# Mutating a nanobody against a serralysin C-terminal domain-containing protein

The target is a Peptidase M10 serralysin C-terminal domain-containing protein from Alphaproteobacteria.

Target sequence: MGNAGANTLNGGAGADLLYGRAGNDTFVFSTALGSSNIDRLTDFAADDTIQLARDGFTALSAGDLASSAFKDLGNTGAVVDSNDRILYNHDTGALSYDADGSGTAKTAIQFAVIDTKVMLTHADFLVA

Starting nanobody, numbered sequentially along its chain: QVQLVESGGGSAQPGGSLRLSCAVSGSLSGIVAAGWFRQAPGKQRELVARIFAEDGGANYADSVKGRFTISRDNGWNTVYLQSNSLKPEDSAVYYCNVKKFDPSRLEFLHYWGQGTQVTVSS

The predicted pose of the binder on its target:
């Protein structure tokens, strides 16, 4: 593959379809969280980055996301604790934020769907 | 500021093994992950395996789970991919990747090697 240029995509307000194409793309989530702001990332790849804007994700520290702040609910035996802020379910692609540290997925607010359902970890997230 | 050189590629028969190595030099502070990606002709580059600095864990593409193992030395000077039970579908150029976090710019930086060819006969 020739390297496609790195792109930055912002979902904005509302539910949007986001297309990154090839390359190391960054998908920025900066809008207010709520049920009307669930974006779909249709071609997210493992070398892309999810950027969480600090204005919307105020419980997170700037920088690379700590492993203690991320949980994949699709893993067998996954247990959400009060440190888990970013919740992913690789079976559905759902990506959610637990702003108050409730320690349950039931109060987390979904902000995106990863249509490709690729394996994600804390190292795929940047808080900036 | 980080240089990556892959080695260990070549030809294999189905069921064979290759051990890929990635020599990492330059400024190694701030590494958050290293990994191997591959690209077959006409396809997009895809993840094969990643190993993480924070917890030392590893992720694998479904297509290689149970057959490939990623590892590294303590200093991040070498990242390995032990590729067992090779299939024709594994034929590709394999690229080493290092991901660093730059706290002054609040961004990830990706460094890539030039690639090493793996060819598994059909």

Every structure here is predicted, and every binding outcome is computed from those structures rather than measured.

## Round 1: F to L at position 101, F to W at position 108

Q: Do these CDR3 mutations make the nanobody a weaker binder?

A: Yes, far weaker by prediction. Originally, binder F101 rests against target G63 and L126, and binder F108 against target T49, D64, F125 and L126. With one side chain shrunk and the other enlarged, no reliable complex emerges. The starting design remains the current lead.

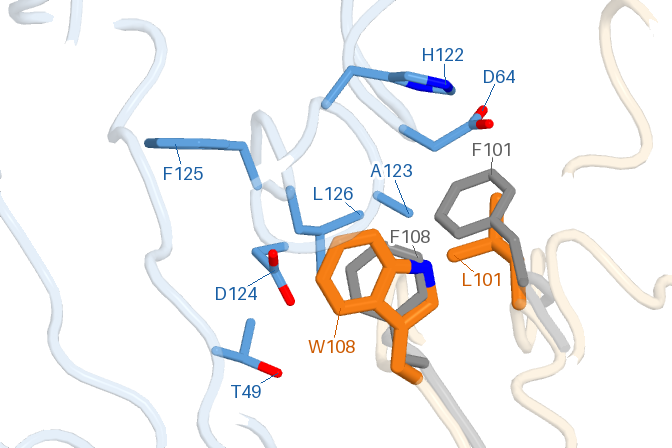
F to L at position 101 and F to W at position 108 near target F125 and L126, with old side chains gray, new ones orange and target residues blue. Dashes in these pictures mark polar contacts in a single prediction; some don't hold up in repeat predictions, and the text doesn't count them.

## Round 2: R to N at position 50, E to K at position 107, F to W at position 108

Q: In your opinion, does this trio push affinity up or down?

A: Down, steeply, in the prediction, and the binding mode becomes uncertain. In CDR2, neutral asparagine cannot reproduce binder R50's salt bridge to target D124. That may matter more than replacing binder E107, which only grazes target L126.

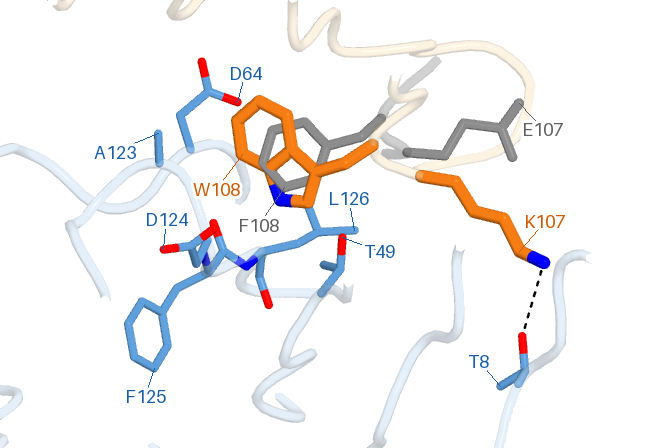
E to K at position 107 and F to W at position 108 near target T49 and L126.

## Round 3: E to Y at position 107, F to W at position 108

Q: Should we worry that these mutations might wreck binding?

A: Yes, binding is predicted to worsen greatly, leaving no dependable placement. Binder R50 is retained this time. Every variant so far shares W108, suggesting, without isolating it, that tryptophan is too bulky there.

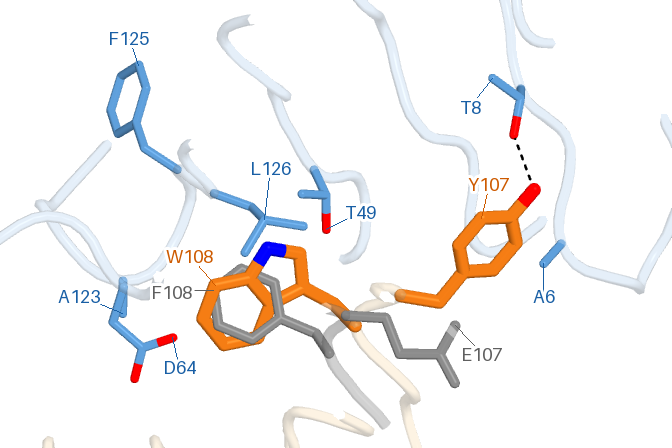
E to Y at position 107 and F to W at position 108 near target F125 and L126.

## Round 4: V to I at position 32, K to R at position 99

Q: Would you say this pair raises binding?

A: It does, by prediction, and becomes the current lead. In CDR1, isoleucine settles against target D64, which valine only brushes. In CDR3, arginine keeps lysine's hydrogen bond to the target's A123 backbone, adds bonds to its D47 and D48 backbones, and forms a salt bridge with its D124. Arginine's broad, positive tip seems suited to this acidic patch, although binder L47 loses target A46.

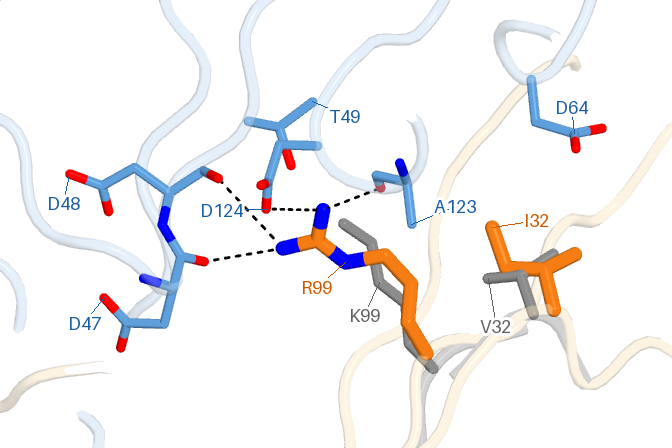
V to I at position 32 and K to R at position 99 near target D47, D64 and D124.

## Round 5: F to K at position 101, E to D at position 107

Q: Would this variant bind better or worse than the current lead?

A: Far worse, as modelled, with no trustworthy docking. Binder E107 hardly meets the target, so the likelier cost is putting charged lysine where a nonpolar ring covers target G63 and L126.

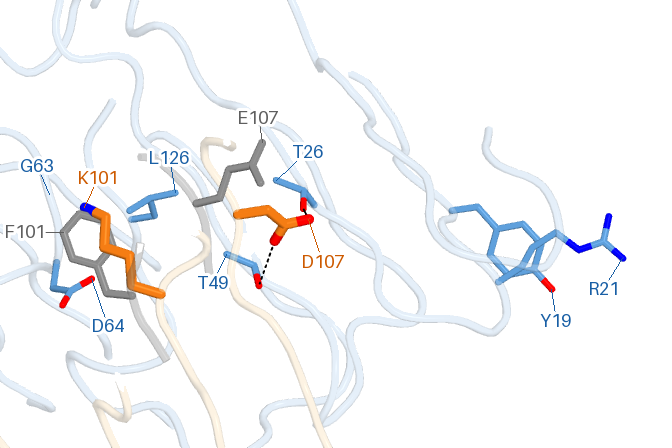
F to K at position 101 and E to D at position 107 near target G63 and L126.

## Round 6: E to D at position 54, H to Q at position 110

Q: If we swap these in, does the binder hold on any differently?

A: Yes, it is predicted to hold on better, and both mutations carry forward. The binder's shorter D54, in CDR2, preserves the hydrogen bonds to target S67. Binder Q110 trades histidine's contact with target N24 for a hydrogen bond to the target's D47 backbone. Elsewhere, binder D55 and R99 gain hydrogen bonds to target S67 and T49, respectively, and binder R50 meets target T121. This richer polar network may explain the gain.

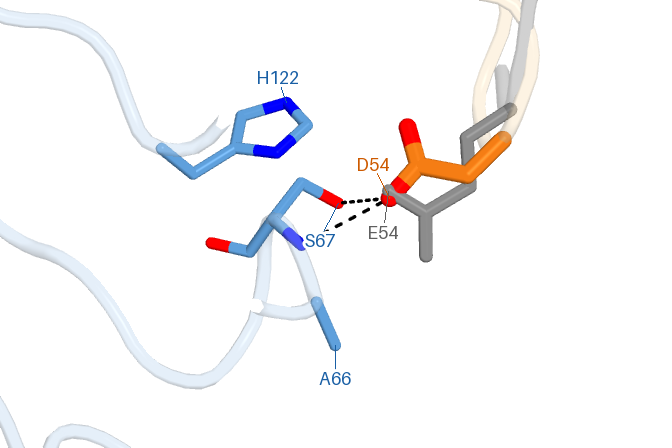
E to D at position 54 near target A66, S67 and H122.

## Round 7: I to V at position 32, L to S at position 106, F to I at position 108

Q: Do these smaller side chains make a weaker binder?

A: Yes, predicted binding is weaker. Binder I108 keeps target L126 but gives up the ring's contacts with target T49, D64, A123 and F125. Binder V32 also loses target A123, and binder D62 its hydrogen bond to target H90, while position 106 stays peripheral. Reduced packing is the probable cost.

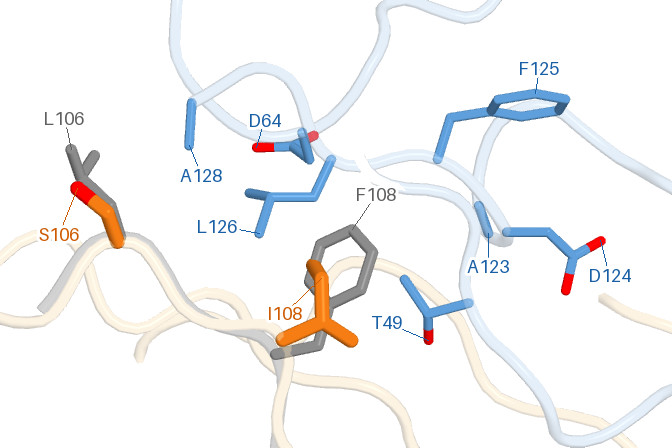
L to S at position 106 and F to I at position 108 near target F125, L126 and A128.

## Round 8: A to G at position 33, D to S at position 54, N to I at position 59

Q: Which way do you think affinity moves?

A: Sharply down, by computation. In the current lead, binder A33 skims target A123, binder D54 hydrogen-bonds to target S67, and binder N59 touches target T121. The variant cannot be placed reliably, so contacts do not identify the cause.

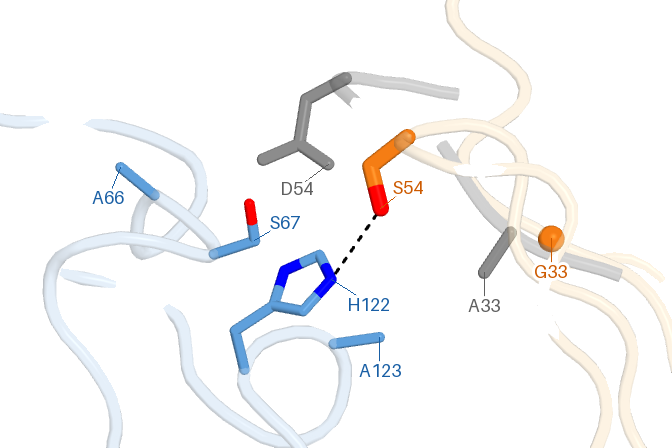
A to G at position 33 and D to S at position 54 near target S67 and A123.

## Round 9: N to Y at position 59, F to P at position 101

Q: Is there reason to fear for binding here?

A: Yes, a large loss is predicted. Binder Y59 adds target M119 to its T121 contact, and the binder's L106 backbone bonds to target Q51. But binder P101 abandons target G63 and L126, and binder F37, L47 and R50 all lose packing. Proline may reshape CDR3 and shift the whole interface.

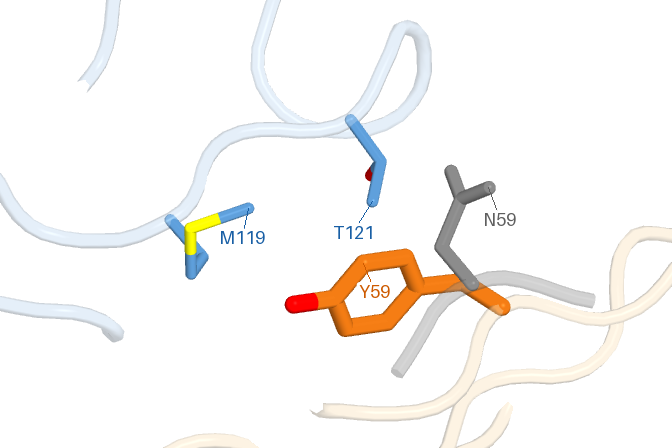
N to Y at position 59 near target M119 and T121.

## Round 10: F to W at position 108, Q to F at position 110

Q: Do these larger side chains raise binding?

A: They don't; modelled binding falls steeply, without a convincing complex. Phenylalanine cannot supply binder Q110's hydrogen bond to the target's D47 backbone, and tryptophan may again crowd its site.

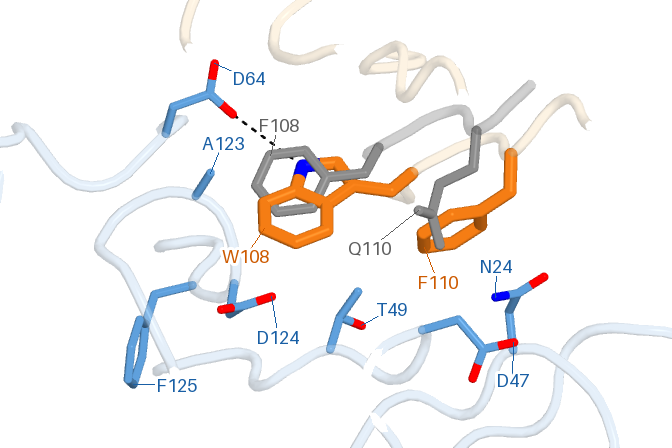
F to W at position 108 and Q to F at position 110 near target D47 and F125.

## Round 11: F to L at position 52, F to H at position 108

Q: Is this variant better or worse at binding than the current lead?

A: Much worse, by prediction. Binder H108 hydrogen-bonds to target D64 and keeps target L126, but leaves target T49, A123 and F125. Binder L52 loses target A123, and binder R99 its bond to the target's D47 backbone. New polar contacts, including a salt bridge from binder R45 to target D47, apparently cannot compensate.

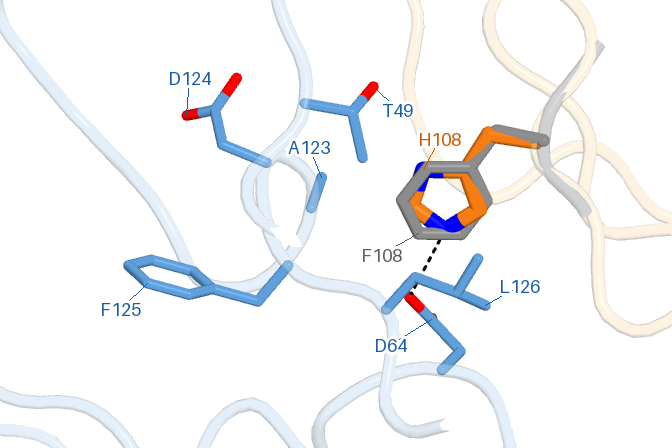
F to H at position 108 near target D64, F125 and L126.

## Round 12: R to I at position 50, E to I at position 107, F to N at position 108

Q: With these swapped in, does the binder's grip change?

A: Yes, its predicted hold is far poorer, and its placement unresolved. The mutations remove both the charge that pairs with target D124 and the ring that covers target F125. Either loss could be responsible.

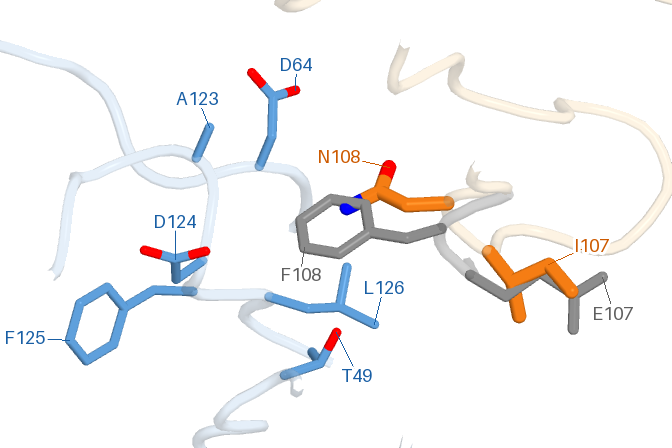
E to I at position 107 and F to N at position 108, overlaid on the earlier design's pose, near target F125 and L126.

## Round 13: I to T at position 32, D to T at position 55

Q: Do these threonines weaken the binder?

A: Yes, greatly in the prediction, which finds no settled arrangement. Threonine is smaller and more polar than binder I32, which lies against target D64 and A123. Replacing binder D55 may also disrupt its hydrogen bond to target S67.

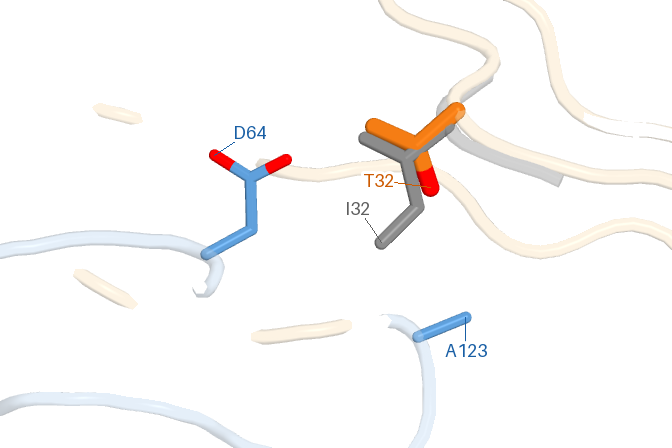
I to T at position 32 near target D64 and A123.

## Round 14: R to I at position 50, N to A at position 59

Q: What is your view: do these CDR2 mutations send affinity up or down?

A: Far down, as computed, with no credible docking. Both original residues touch target T121, and binder R50 also hydrogen-bonds to it and pairs with target D124. Every variant lacking this arginine fares badly, suggesting that it matters, though it never changes alone.

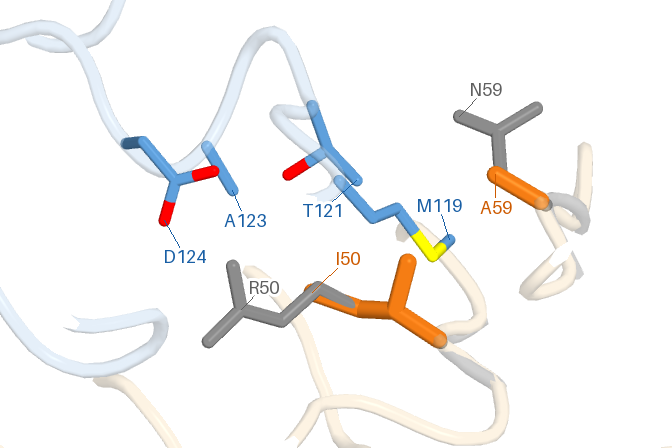
R to I at position 50 and N to A at position 59, overlaid on the earlier design's pose, near target T121 and D124.

## Round 15: S to D at position 29, F to N at position 52, F to L at position 101

Q: Should we be concerned that this combination might ruin binding?

A: No, it is expected to enhance binding, and becomes the current lead. Binder N52 gives up phenylalanine's contacts with target T121 and A123, but touches target S67 and hydrogen-bonds to target H122. Binder R50 now reaches target A123. Binder L101 keeps target G63 while losing L126, and binder D29 makes no lasting contact. A better CDR2 fit plausibly outweighs the losses, even with binder D62 nearing like-charged target D91.

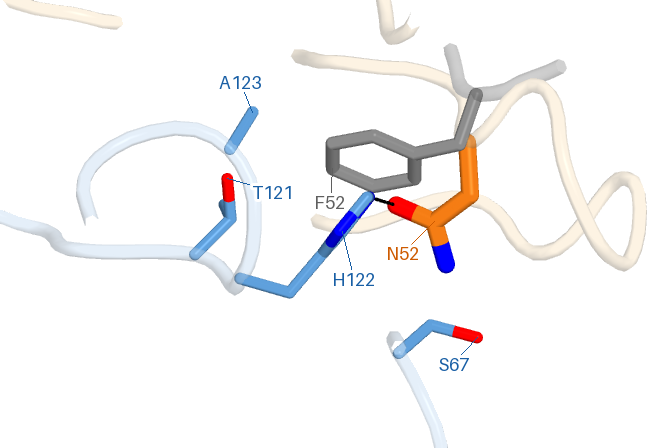
F to N at position 52 near target S67 and H122.

## Round 16: G to S at position 57, R to K at position 99

Q: Does this pair raise binding?

A: It doesn't; it lowers predicted binding. Binder K99 retains the bonds to target A123 and D124, but not arginine's hydrogen bonds to target D47, D48 and T49. Binder N52 also slips from target S67. Since neither residue at position 57 steadily meets the target, charge alone seems insufficient at position 99.

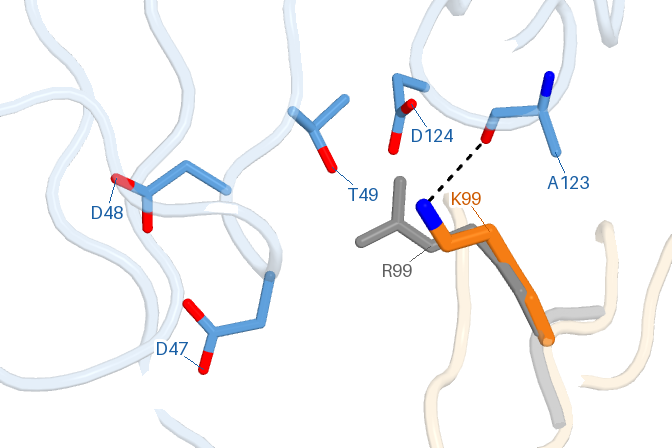
R to K at position 99 near target D47, D48, T49 and D124.

## What this target wants from a binder

The best design comes from round 15 and is predicted to bind far better than the start. It carries the new residues D29, I32, N52, D54, R99, L101 and Q110.

Final sequence: QVQLVESGGGSAQPGGSLRLSCAVSGSLDGIIAAGWFRQAPGKQRELVARINADDGGANYADSVKGRFTISRDNGWNTVYLQSNSLKPEDSAVYYCNVRKLDPSRLEFLQYWGQGTQVTVSS

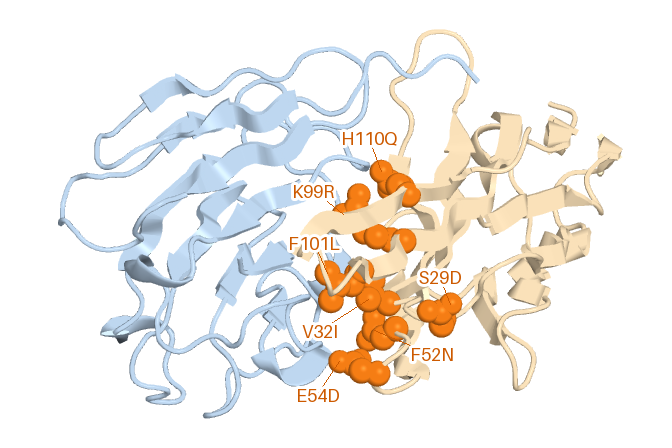
The final complex, with the target pale blue, the binder pale orange and side chains that differ from the start as orange spheres.

The predictions favor arginines at binder positions 50 and 99, pairing with target D124 and donating hydrogen bonds nearby, and phenylalanine at 108, covering target T49, D64, F125 and L126. They also favor compact polar binder residues N52, D54 and D55 around target S67 and H122, glutamine at 110 beside the target's D47 backbone, isoleucine at 32, and leucine or phenylalanine at 101.

They disfavor variants that replace either arginine, exchange binder F108 for something bulkier, smaller or more polar, shrink binder I32, or put lysine or proline at 101. Because mutations always arrive together, each single-position preference remains an inference.